The target is a YhcH/YjgK/YiaL family protein from Eubacteriales.

Target sequence: MIYDKRAELARYFGLSPNLDAAIRFLQTTDLTALPMGRTEIPGGDIYYNHFTYTTALISQSSLFEAHERYLDLHIVLSGCEQVALAPVESLDEAEVRADEDSTMYLGTPEYSVTLDQNRFLLVFPGEGHLPKLSDSVPMNIDKLVLKIPC

Starting nanobody, numbered sequentially along the chain: EVQLVESGGGVVQPGGSLRLSCAASGFTYKFDFMYWYRQAAGIERELIASINFLGKADYADSVKGRFTISRDNSENTMYLQMNSLRAEDTGLYYCVKVVFWKDDLGEFDFADHWGQGTLVTVSS

Predicted complex (target, then binder):
């Protein structure tokens, strides 16, 4: 995975044509004007989910998701959350939903990162993740997740 | 809405035993996790035991070998058997349930639900 400053997103050009397209979309688009829900990004099979939620307090997260066909690029537009992370090799497979590109895993996090509007998180295949966590109090989050074909 | 009611707290001497219960009501999900937390005065909440929807339990080192978590899905109830109690086990014990689902965008979602707590006092 890649966890870095939002301002340094252009550092990651050249990894794949689909990621390049996603980065360019983020650089050239007024993110405050994006519609809620799922929207396709022109020029590829890339789409984003734009949604809001309130974070939850759990001290040890036990259910992780991982993907096989898409990268997840997490962009927080407002708020602050914790994301629990673990490699799937350290987890136990619980359910496969191949038609949704989603596999659920049981276990404990290896580490966590803070995700806010100053950071991004790029999740690769085989990387277990559980976002939407509070540090101490529930927070309202406004978020994009870009789904980027591998 | 999920609601949780703890019971079984009380006063006990060191070396004694208590059994806590947590009755859950409301919406039921396939992927649920249940936890016992405790909070002593002036201290942050401590996770002491967990049990997942498959019945796999895990424990904090401070209670391992003395406490046993279990669940009865037919009664929608979780239990904590506490043996060999010590003064440091004194605190407010909370039942917690975390439920997971996929939302209408296919994004993973979850919620935590907390009980009111039941007091355990270990004193001679």
């Amino acid at each position: 995975m890649i966890y870095d400053k939002r301002a340094e997103l252009a550092r990651y050009f050249g990894l794949s044509p689909n990621l390049d397209a996603a980065i360019r979309f983020l650089q050239t688009t007024d993110l405050t004007a994006l519609p809620m829900g799922r929207t396709e990004i022109p020029g590829g099979d890339i789409y984003y989910n734009h949604f809001t939620y309130t974070t939850a307090l759990i001290s040890q997260s036990s259910l992780f998701e991982a993907h096989e066909r898409y990268l997840d690029l997490h962009i927080v537009l407002s708020g602050c959350e914790q994301v629990a992370l673990a490699p799937v090799e350290s987890l136990d497979e619980a359910e496969v939903r191949a038609d949704e590109d989603s596999t659920m895993y049981l276990g404990t996090p290896e580490y966590s990162v803070t995700l806010d509007q100053n950071r991004f998180l790029l999740v690769f295949p085989g990387e277990g993740h559980l976002p939407k966590l509070s540090d101490s109090v529930p927070m309202n989050i406004d978020k994009l997740v870009l789904k980027i074909p591998c | 809405e999920v609601q949780l009611v703890e019971s079984g707290g009380g006063v006990v001497q060191p070396g004694g035993s208590l059994r806590l219960s947590c009755a859950a009501s409301g919406f039921t999900y396939k992927f649920d996790f249940m936890y016992w937390y405790r909070q002593a005065a002036g201290i942050e909440r401590e996770l002491i035991a967990s049990i997942n929807f498959l019945g796999k339990a895990d424990y904090a080192d401070s209670v391992k070998g003395r406490f046993t978590i279990s669940r009865d899905n037919s009664e929608n109830t979780m239990y904590l058997q506490m043996n060999s109690l010590r003064a440091e086990d004194t605190g407010l014990y909370y039942c917690v349930k975390v439920v997971f689902w996929k939302d209408d965008l296919g994004e993973f979602d979850f919620a935590d639900h907390w009980g009111q707590g039941t007091l355990v006092t270990v004193s001679s």

All structures and outcomes here are computed predictions, not measurements, and real binding may differ.

Binder F108, in CDR3, rests against target L63, M104 and L130 and makes a backbone hydrogen bond to target K132. What does F108L do to binding?

Prediction: Binding is enhanced, and this variant becomes the template, the design on which further changes are made. Leucine keeps the hydrogen bond and the M104 contact but trades target L63 and L130 for E65. A smaller nonpolar side chain may fit this spot more comfortably.

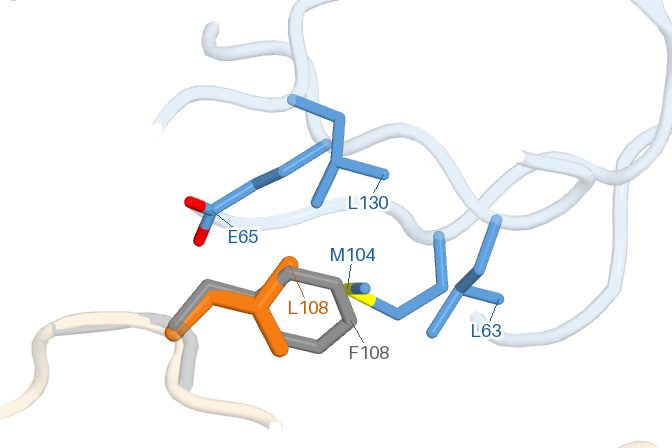
F108L is shown with the old side chain in gray, the new one in orange, and target L63, E65, M104 and L130 in blue. In every panel, a dashed line is a polar contact in that particular model; the description keeps to bonds found in a majority of the models.

In CDR1, binder F33 lies against target S62, L63 and L106. Would dropping F33V from the panel mean missing a better binder?

Prediction: No, it binds about the same, so the template keeps F33. Valine has no lasting contact with the target, but binder N52 now meets target L106 and binder K56 forms a salt bridge with target D92. These gains may offset the missing ring.

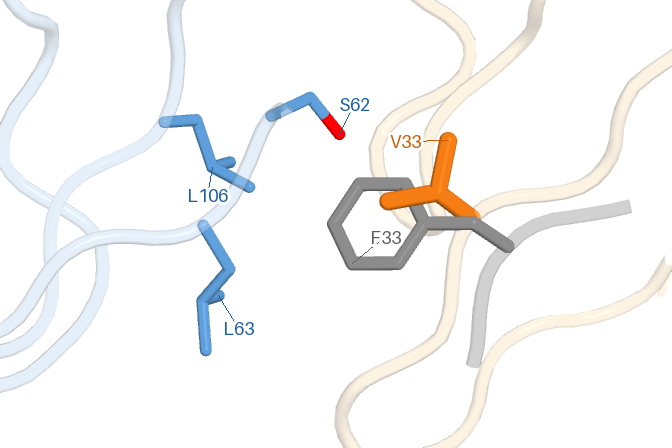
F33V is shown with target S62, L63 and L106.

Binder L54, in CDR2, touches target L106. Does L54R improve binding?

Prediction: Yes, and R54 joins the template. Arginine still touches L106 and adds a hydrogen bond to the backbone of target E93. Elsewhere, binder F33 gains target S61, while binder E107 loses its salt bridge to target K147. Arginine probably suits the site because its long stem preserves the packing while its tip reaches a polar partner.

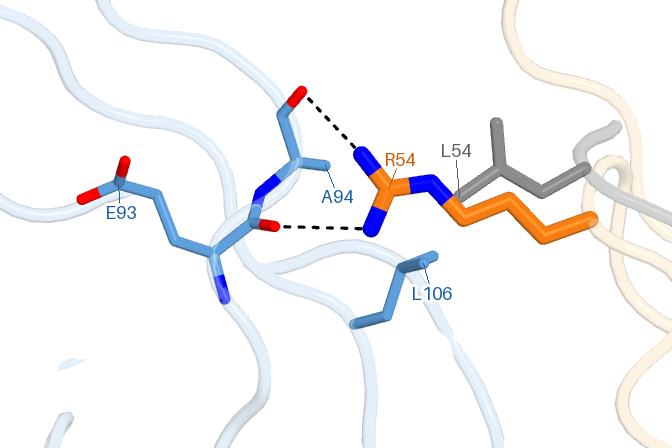
L54R is shown with target E93, A94 and L106.

Binder K102, in CDR3, forms a salt bridge with target E65, hydrogen-bonds to target S102 and leans on target M104. What is the consequence of K102Y?

Prediction: Binding is reduced, and K102 stays. Tyrosine keeps the hydrogen bond and lies against target R97, S102 and M104, but the salt bridge is gone. Binder L105 also loses its backbone hydrogen bond to target N49. The added packing seems a poor substitute for a positive charge beside a glutamate.

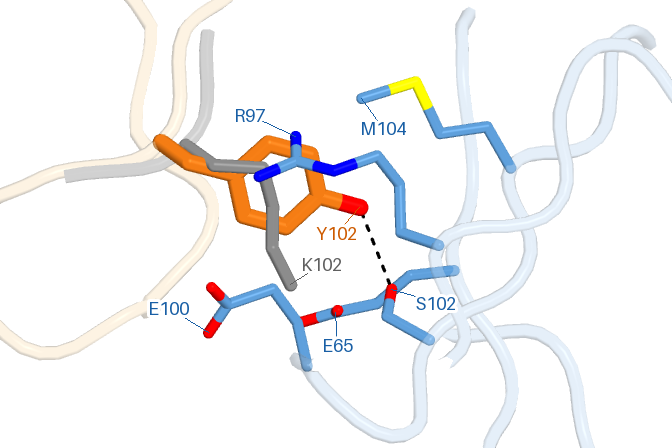
K102Y is shown with target E65, R97, E100, S102 and M104.

Further along CDR3, binder D109 makes a salt bridge with target K132. Would leaving out D109S mean overlooking a stronger binder?

Prediction: No, binding is much the same, and the template retains D109. Serine hydrogen-bonds to the same lysine, while binder F33 loses touch with target S61. A neutral polar partner for K132 appears to serve about as well as a charged one.

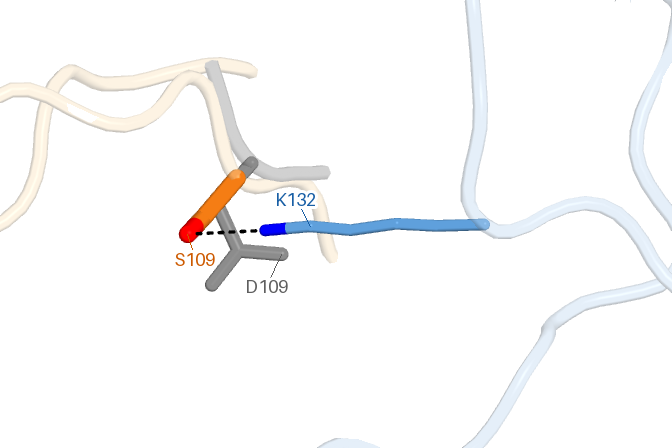
D109S is shown with target K132.

In the template, binder F33 contacts target S61, S62, L63 and L106. Does F33K strengthen binding?

Prediction: No, it makes binding far worse, and F33 remains. Lysine only grazes target S59 and S61, although binder F31 picks up target A94. Since valine is tolerated, losing the ring is unlikely to be the whole explanation. The likelier cost is a charge left without a partner beside a partly nonpolar surface.

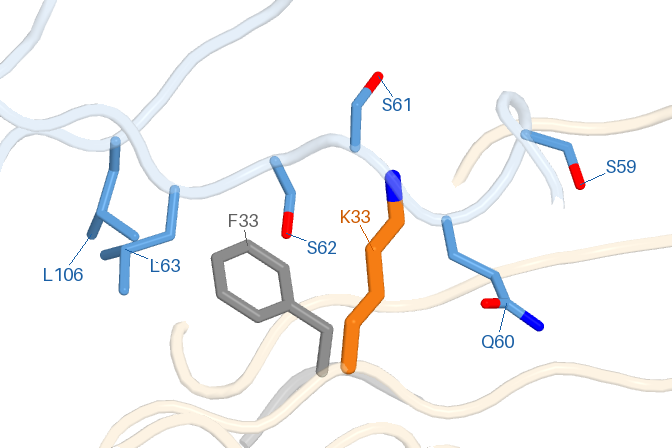
F33K is shown with target S59, Q60, S61, S62, L63 and L106.

Near the start of CDR3, binder V98 sits against target I58. How does V98P affect binding?

Prediction: Binding is greatly reduced, so V98 is kept. The model cannot place this variant on the target with confidence, leaving no reliable contacts to interpret. Proline restricts the backbone and lacks an amide hydrogen, so it may distort the base of a loop that supplies much of the interface.

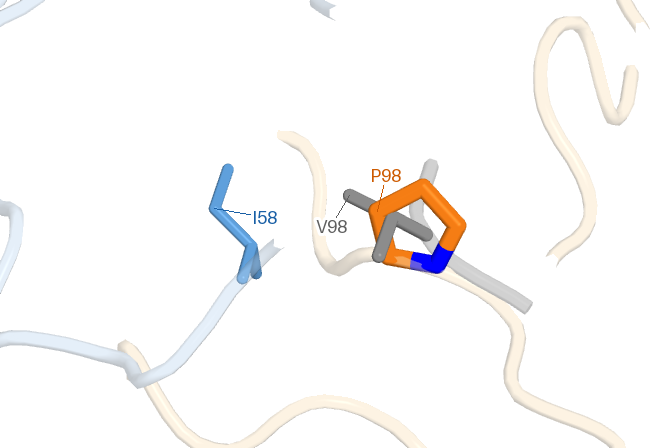
V98P is overlaid on the template's pose, with target I58 drawn.

Binder F100, also in CDR3, presses against target L63 and L130. If F100M is set aside, is a better binder lost?

Prediction: No, binding declines, and the template keeps F100. Methionine holds on to L63 but not L130. The contacts of binder F33 with target S61 and binder L108 with target E65 also disappear, while binder E107 gains packing against target N49. Spanning both target leucines may be what matters here.

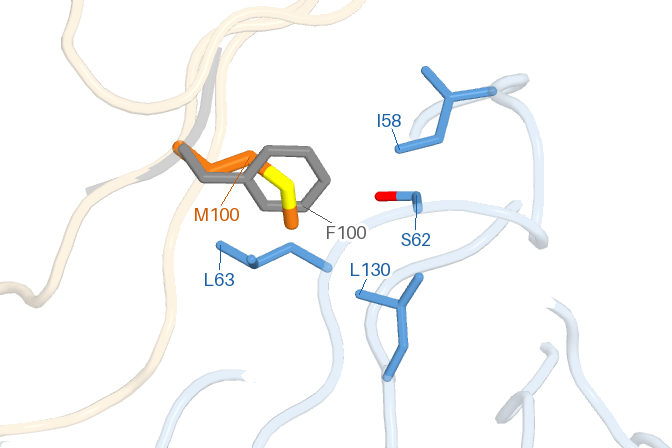
F100M is shown with target I58, S62, L63 and L130.

Binder F110, in CDR3, spreads across target A56, I58, L130, K132 and L133. Does F110I improve binding?

Prediction: Yes, and I110 is carried into the template. Isoleucine touches only target A56 and K132, and binder D112 now reaches A56 too. The contacts alone do not explain the gain, though a less bulky side chain might let the loop settle more easily.

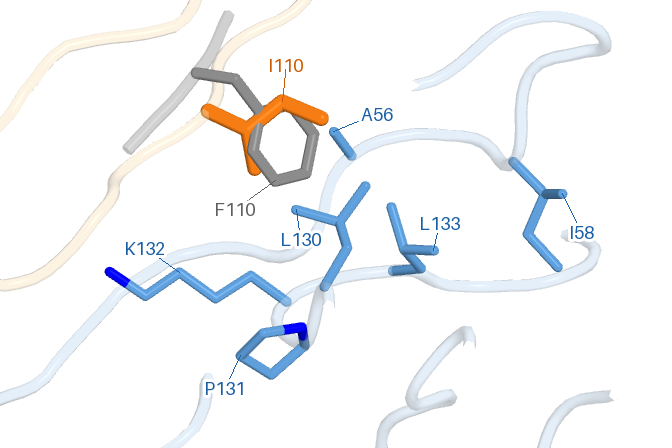
F110I is shown with target A56, I58, L130, P131, K132 and L133.

Binder E107, in CDR3, hydrogen-bonds to target N49 and rests on target F51. What does E107W mean for binding?

Prediction: Binding falls sharply, and E107 stays. No dependable arrangement of the complex emerges. Tryptophan is much larger than glutamate and cannot accept hydrogen bonds as a carboxylate does, so it may both crowd the site and break the link to N49.

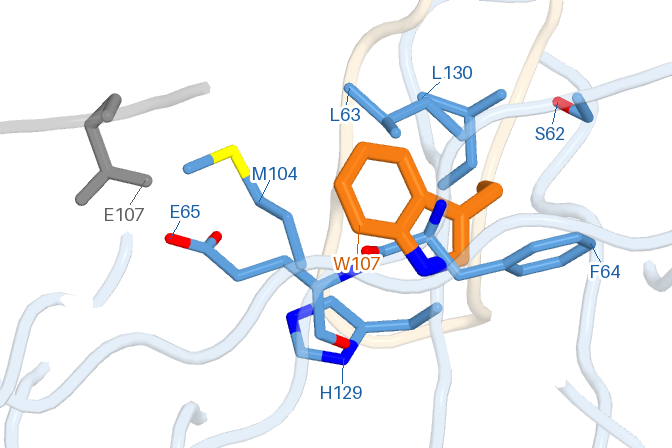
E107W is overlaid on the template's pose, with target S62, L63, F64, E65, M104, H129 and L130 drawn.

Binder L108 now lies against target E65 and retains its backbone hydrogen bond to target K132. Would discarding L108E mean missing a better binder?

Prediction: No, binding declines steeply, and the template retains L108. Where this variant would sit on the target is uncertain. Glutamate would bring a negative charge close to E65, and repulsion is a plausible cause at a position that accepts both leucine and phenylalanine.

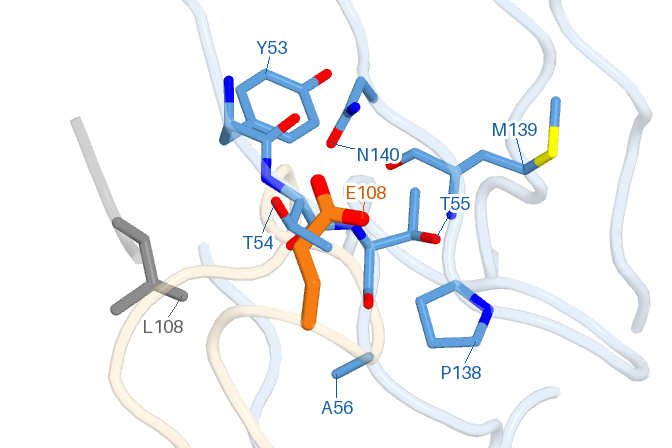
L108E is overlaid on the template's pose, with target Y53, T54, T55, A56, P138, M139 and N140 drawn.

Back in CDR1, binder F31 nestles among target L63, E95 and M104. Does F31V help binding?

Prediction: No, it makes binding worse, so F31 is kept. Valine reaches only L63, although binder L108 regains contact with target M104. Valine is nonpolar but is probably too short to cover the surface that the ring spans.

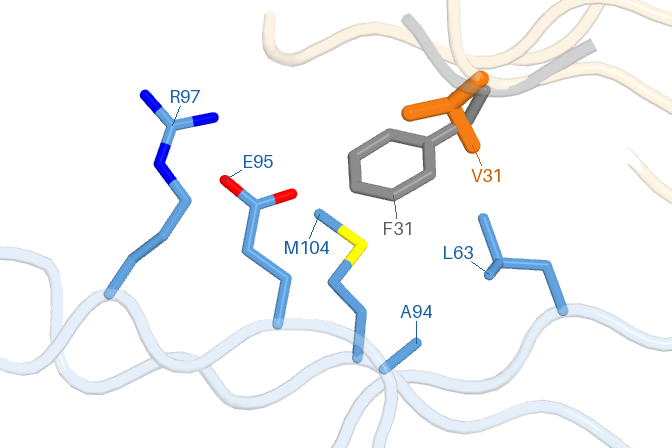
F31V is shown with target L63, A94, E95, R97 and M104.

The ring of binder F31 therefore still meets target L63, E95 and M104. What happens to binding with F31R?

Prediction: Binding is reduced, and the template is unchanged. Arginine forms a salt bridge with target E95, but binder K30 loses its own bridge to that residue. The new charge also lies close to the positive target R97. One salt bridge seems merely to replace another, at the price of lost packing and some repulsion.

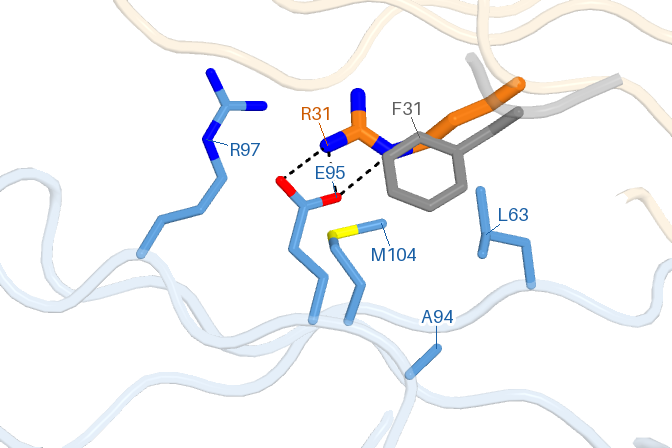
F31R is shown with target L63, A94, E95, R97 and M104.

Binder G106, in CDR3, makes only glancing contact with target E65. Would omitting G106N cost the panel a better binder?

Prediction: No, it binds about as well, and G106 stays. Asparagine reaches target E100. There appears to be room for this side chain, but little to gain from the contact it makes.

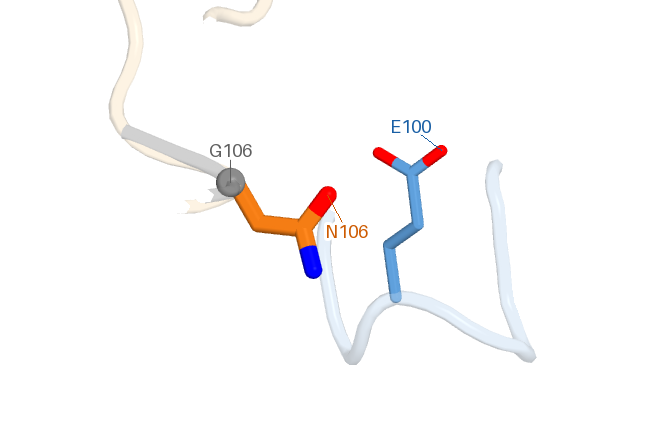
G106N is shown with target E100.

F31S puts a small polar side chain where binder F31 contacts target L63, E95 and M104. How does binding respond?

Prediction: Binding is greatly reduced, and F31 remains. The model finds no convincing placement for the variant. Serine offers even less nonpolar surface than valine, which may leave too little to hold this part of CDR1 against the target.

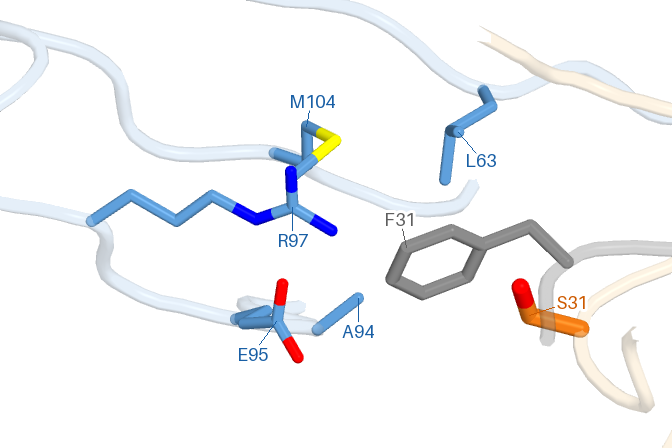
F31S is overlaid on the template's pose, with target L63, A94, E95, R97 and M104 drawn.

Binder F100 still spans target L63 and L130. Does F100L improve binding?

Prediction: No, it is roughly neutral, so the template keeps F100. Leucine touches both target residues. In addition, binder Y35 meets target I58 and Q60, and binder Y37 meets target I58. The contrast with methionine suggests that reaching both L63 and L130 matters more than having an aromatic ring.

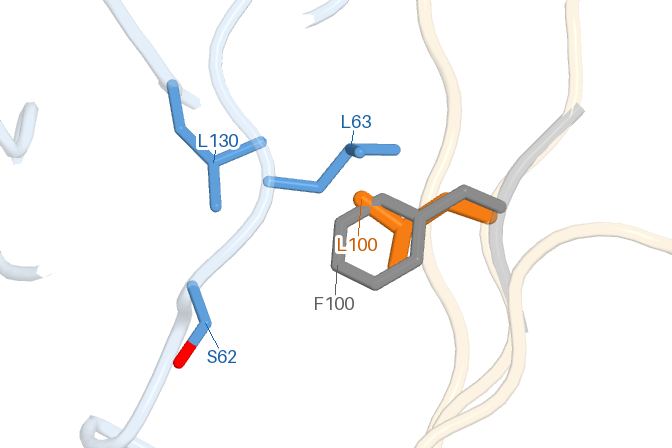
F100L is shown with target S62, L63 and L130.

F31D places an acidic side chain where binder F31 rests on target L63, E95 and M104. Would passing over it mean missing a better binder?

Prediction: No, binding drops a long way, and F31 is retained. The modelled complex is too uncertain for its contacts to be read. Aspartate probably gives up the ring's packing while also setting a negative charge beside target E95.

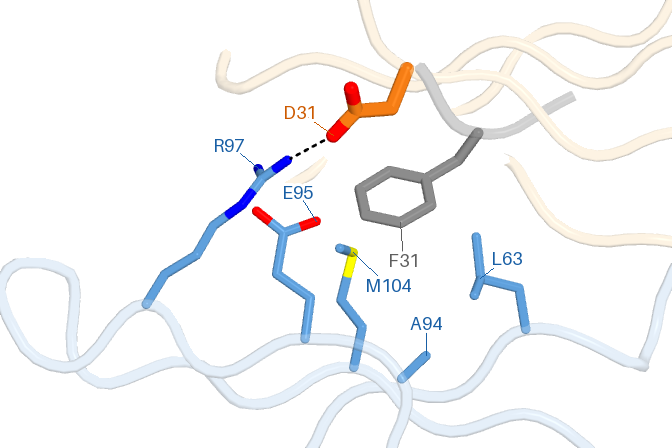
F31D is overlaid on the template's pose, with target L63, A94, E95, R97 and M104 drawn.

The best design overall combines F108L, L54R and F110I. It is predicted to bind far better than the starting nanobody, and its interface is modelled with confidence.

Final sequence: EVQLVESGGGVVQPGGSLRLSCAASGFTYKFDFMYWYRQAAGIERELIASINFRGKADYADSVKGRFTISRDNSENTMYLQMNSLRAEDTGLYYCVKVVFWKDDLGELDIADHWGQGTLVTVSS

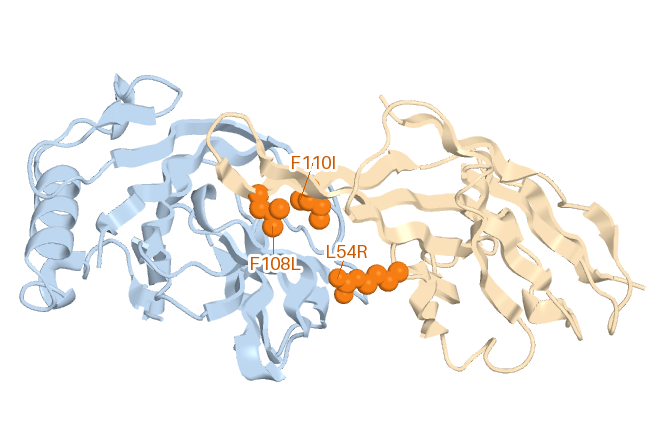
The whole final complex is shown with the target in pale blue, the binder in pale orange, and the side chains changed by F108L, L54R and F110I as orange spheres.

The predictions favor a binder that covers the target's nonpolar L63, M104, L106 and L130 and meets the surrounding polar groups with suitable partners. In the binder's CDR1, position 31 does best with phenylalanine among the residues tried, while position 33 accepts phenylalanine or valine. In CDR2, arginine is preferred to leucine at 54, though its hydrogen bond to target E93 is not seen in the final complex.

In CDR3, the predictions favor phenylalanine or leucine at 100, and the smaller aliphatic L108 and I110 over phenylalanine. They also favor keeping binder K102, whose positive charge pairs with target E65 and E100 in the final complex, and binder E107, which hydrogen-bonds to target N49. Binder positions 106 and 109 are more forgiving, tolerating asparagine and serine respectively. Binder K30 pairs with target E95, and binder L105 lies against target G37, R38, N49 and F51, but neither position is varied, so their importance is untested.

The binder changes to avoid, by these predictions, are small or charged residues at 31, lysine at 33, proline at 98, methionine at 100, tyrosine at 102, tryptophan at 107 and glutamate at 108.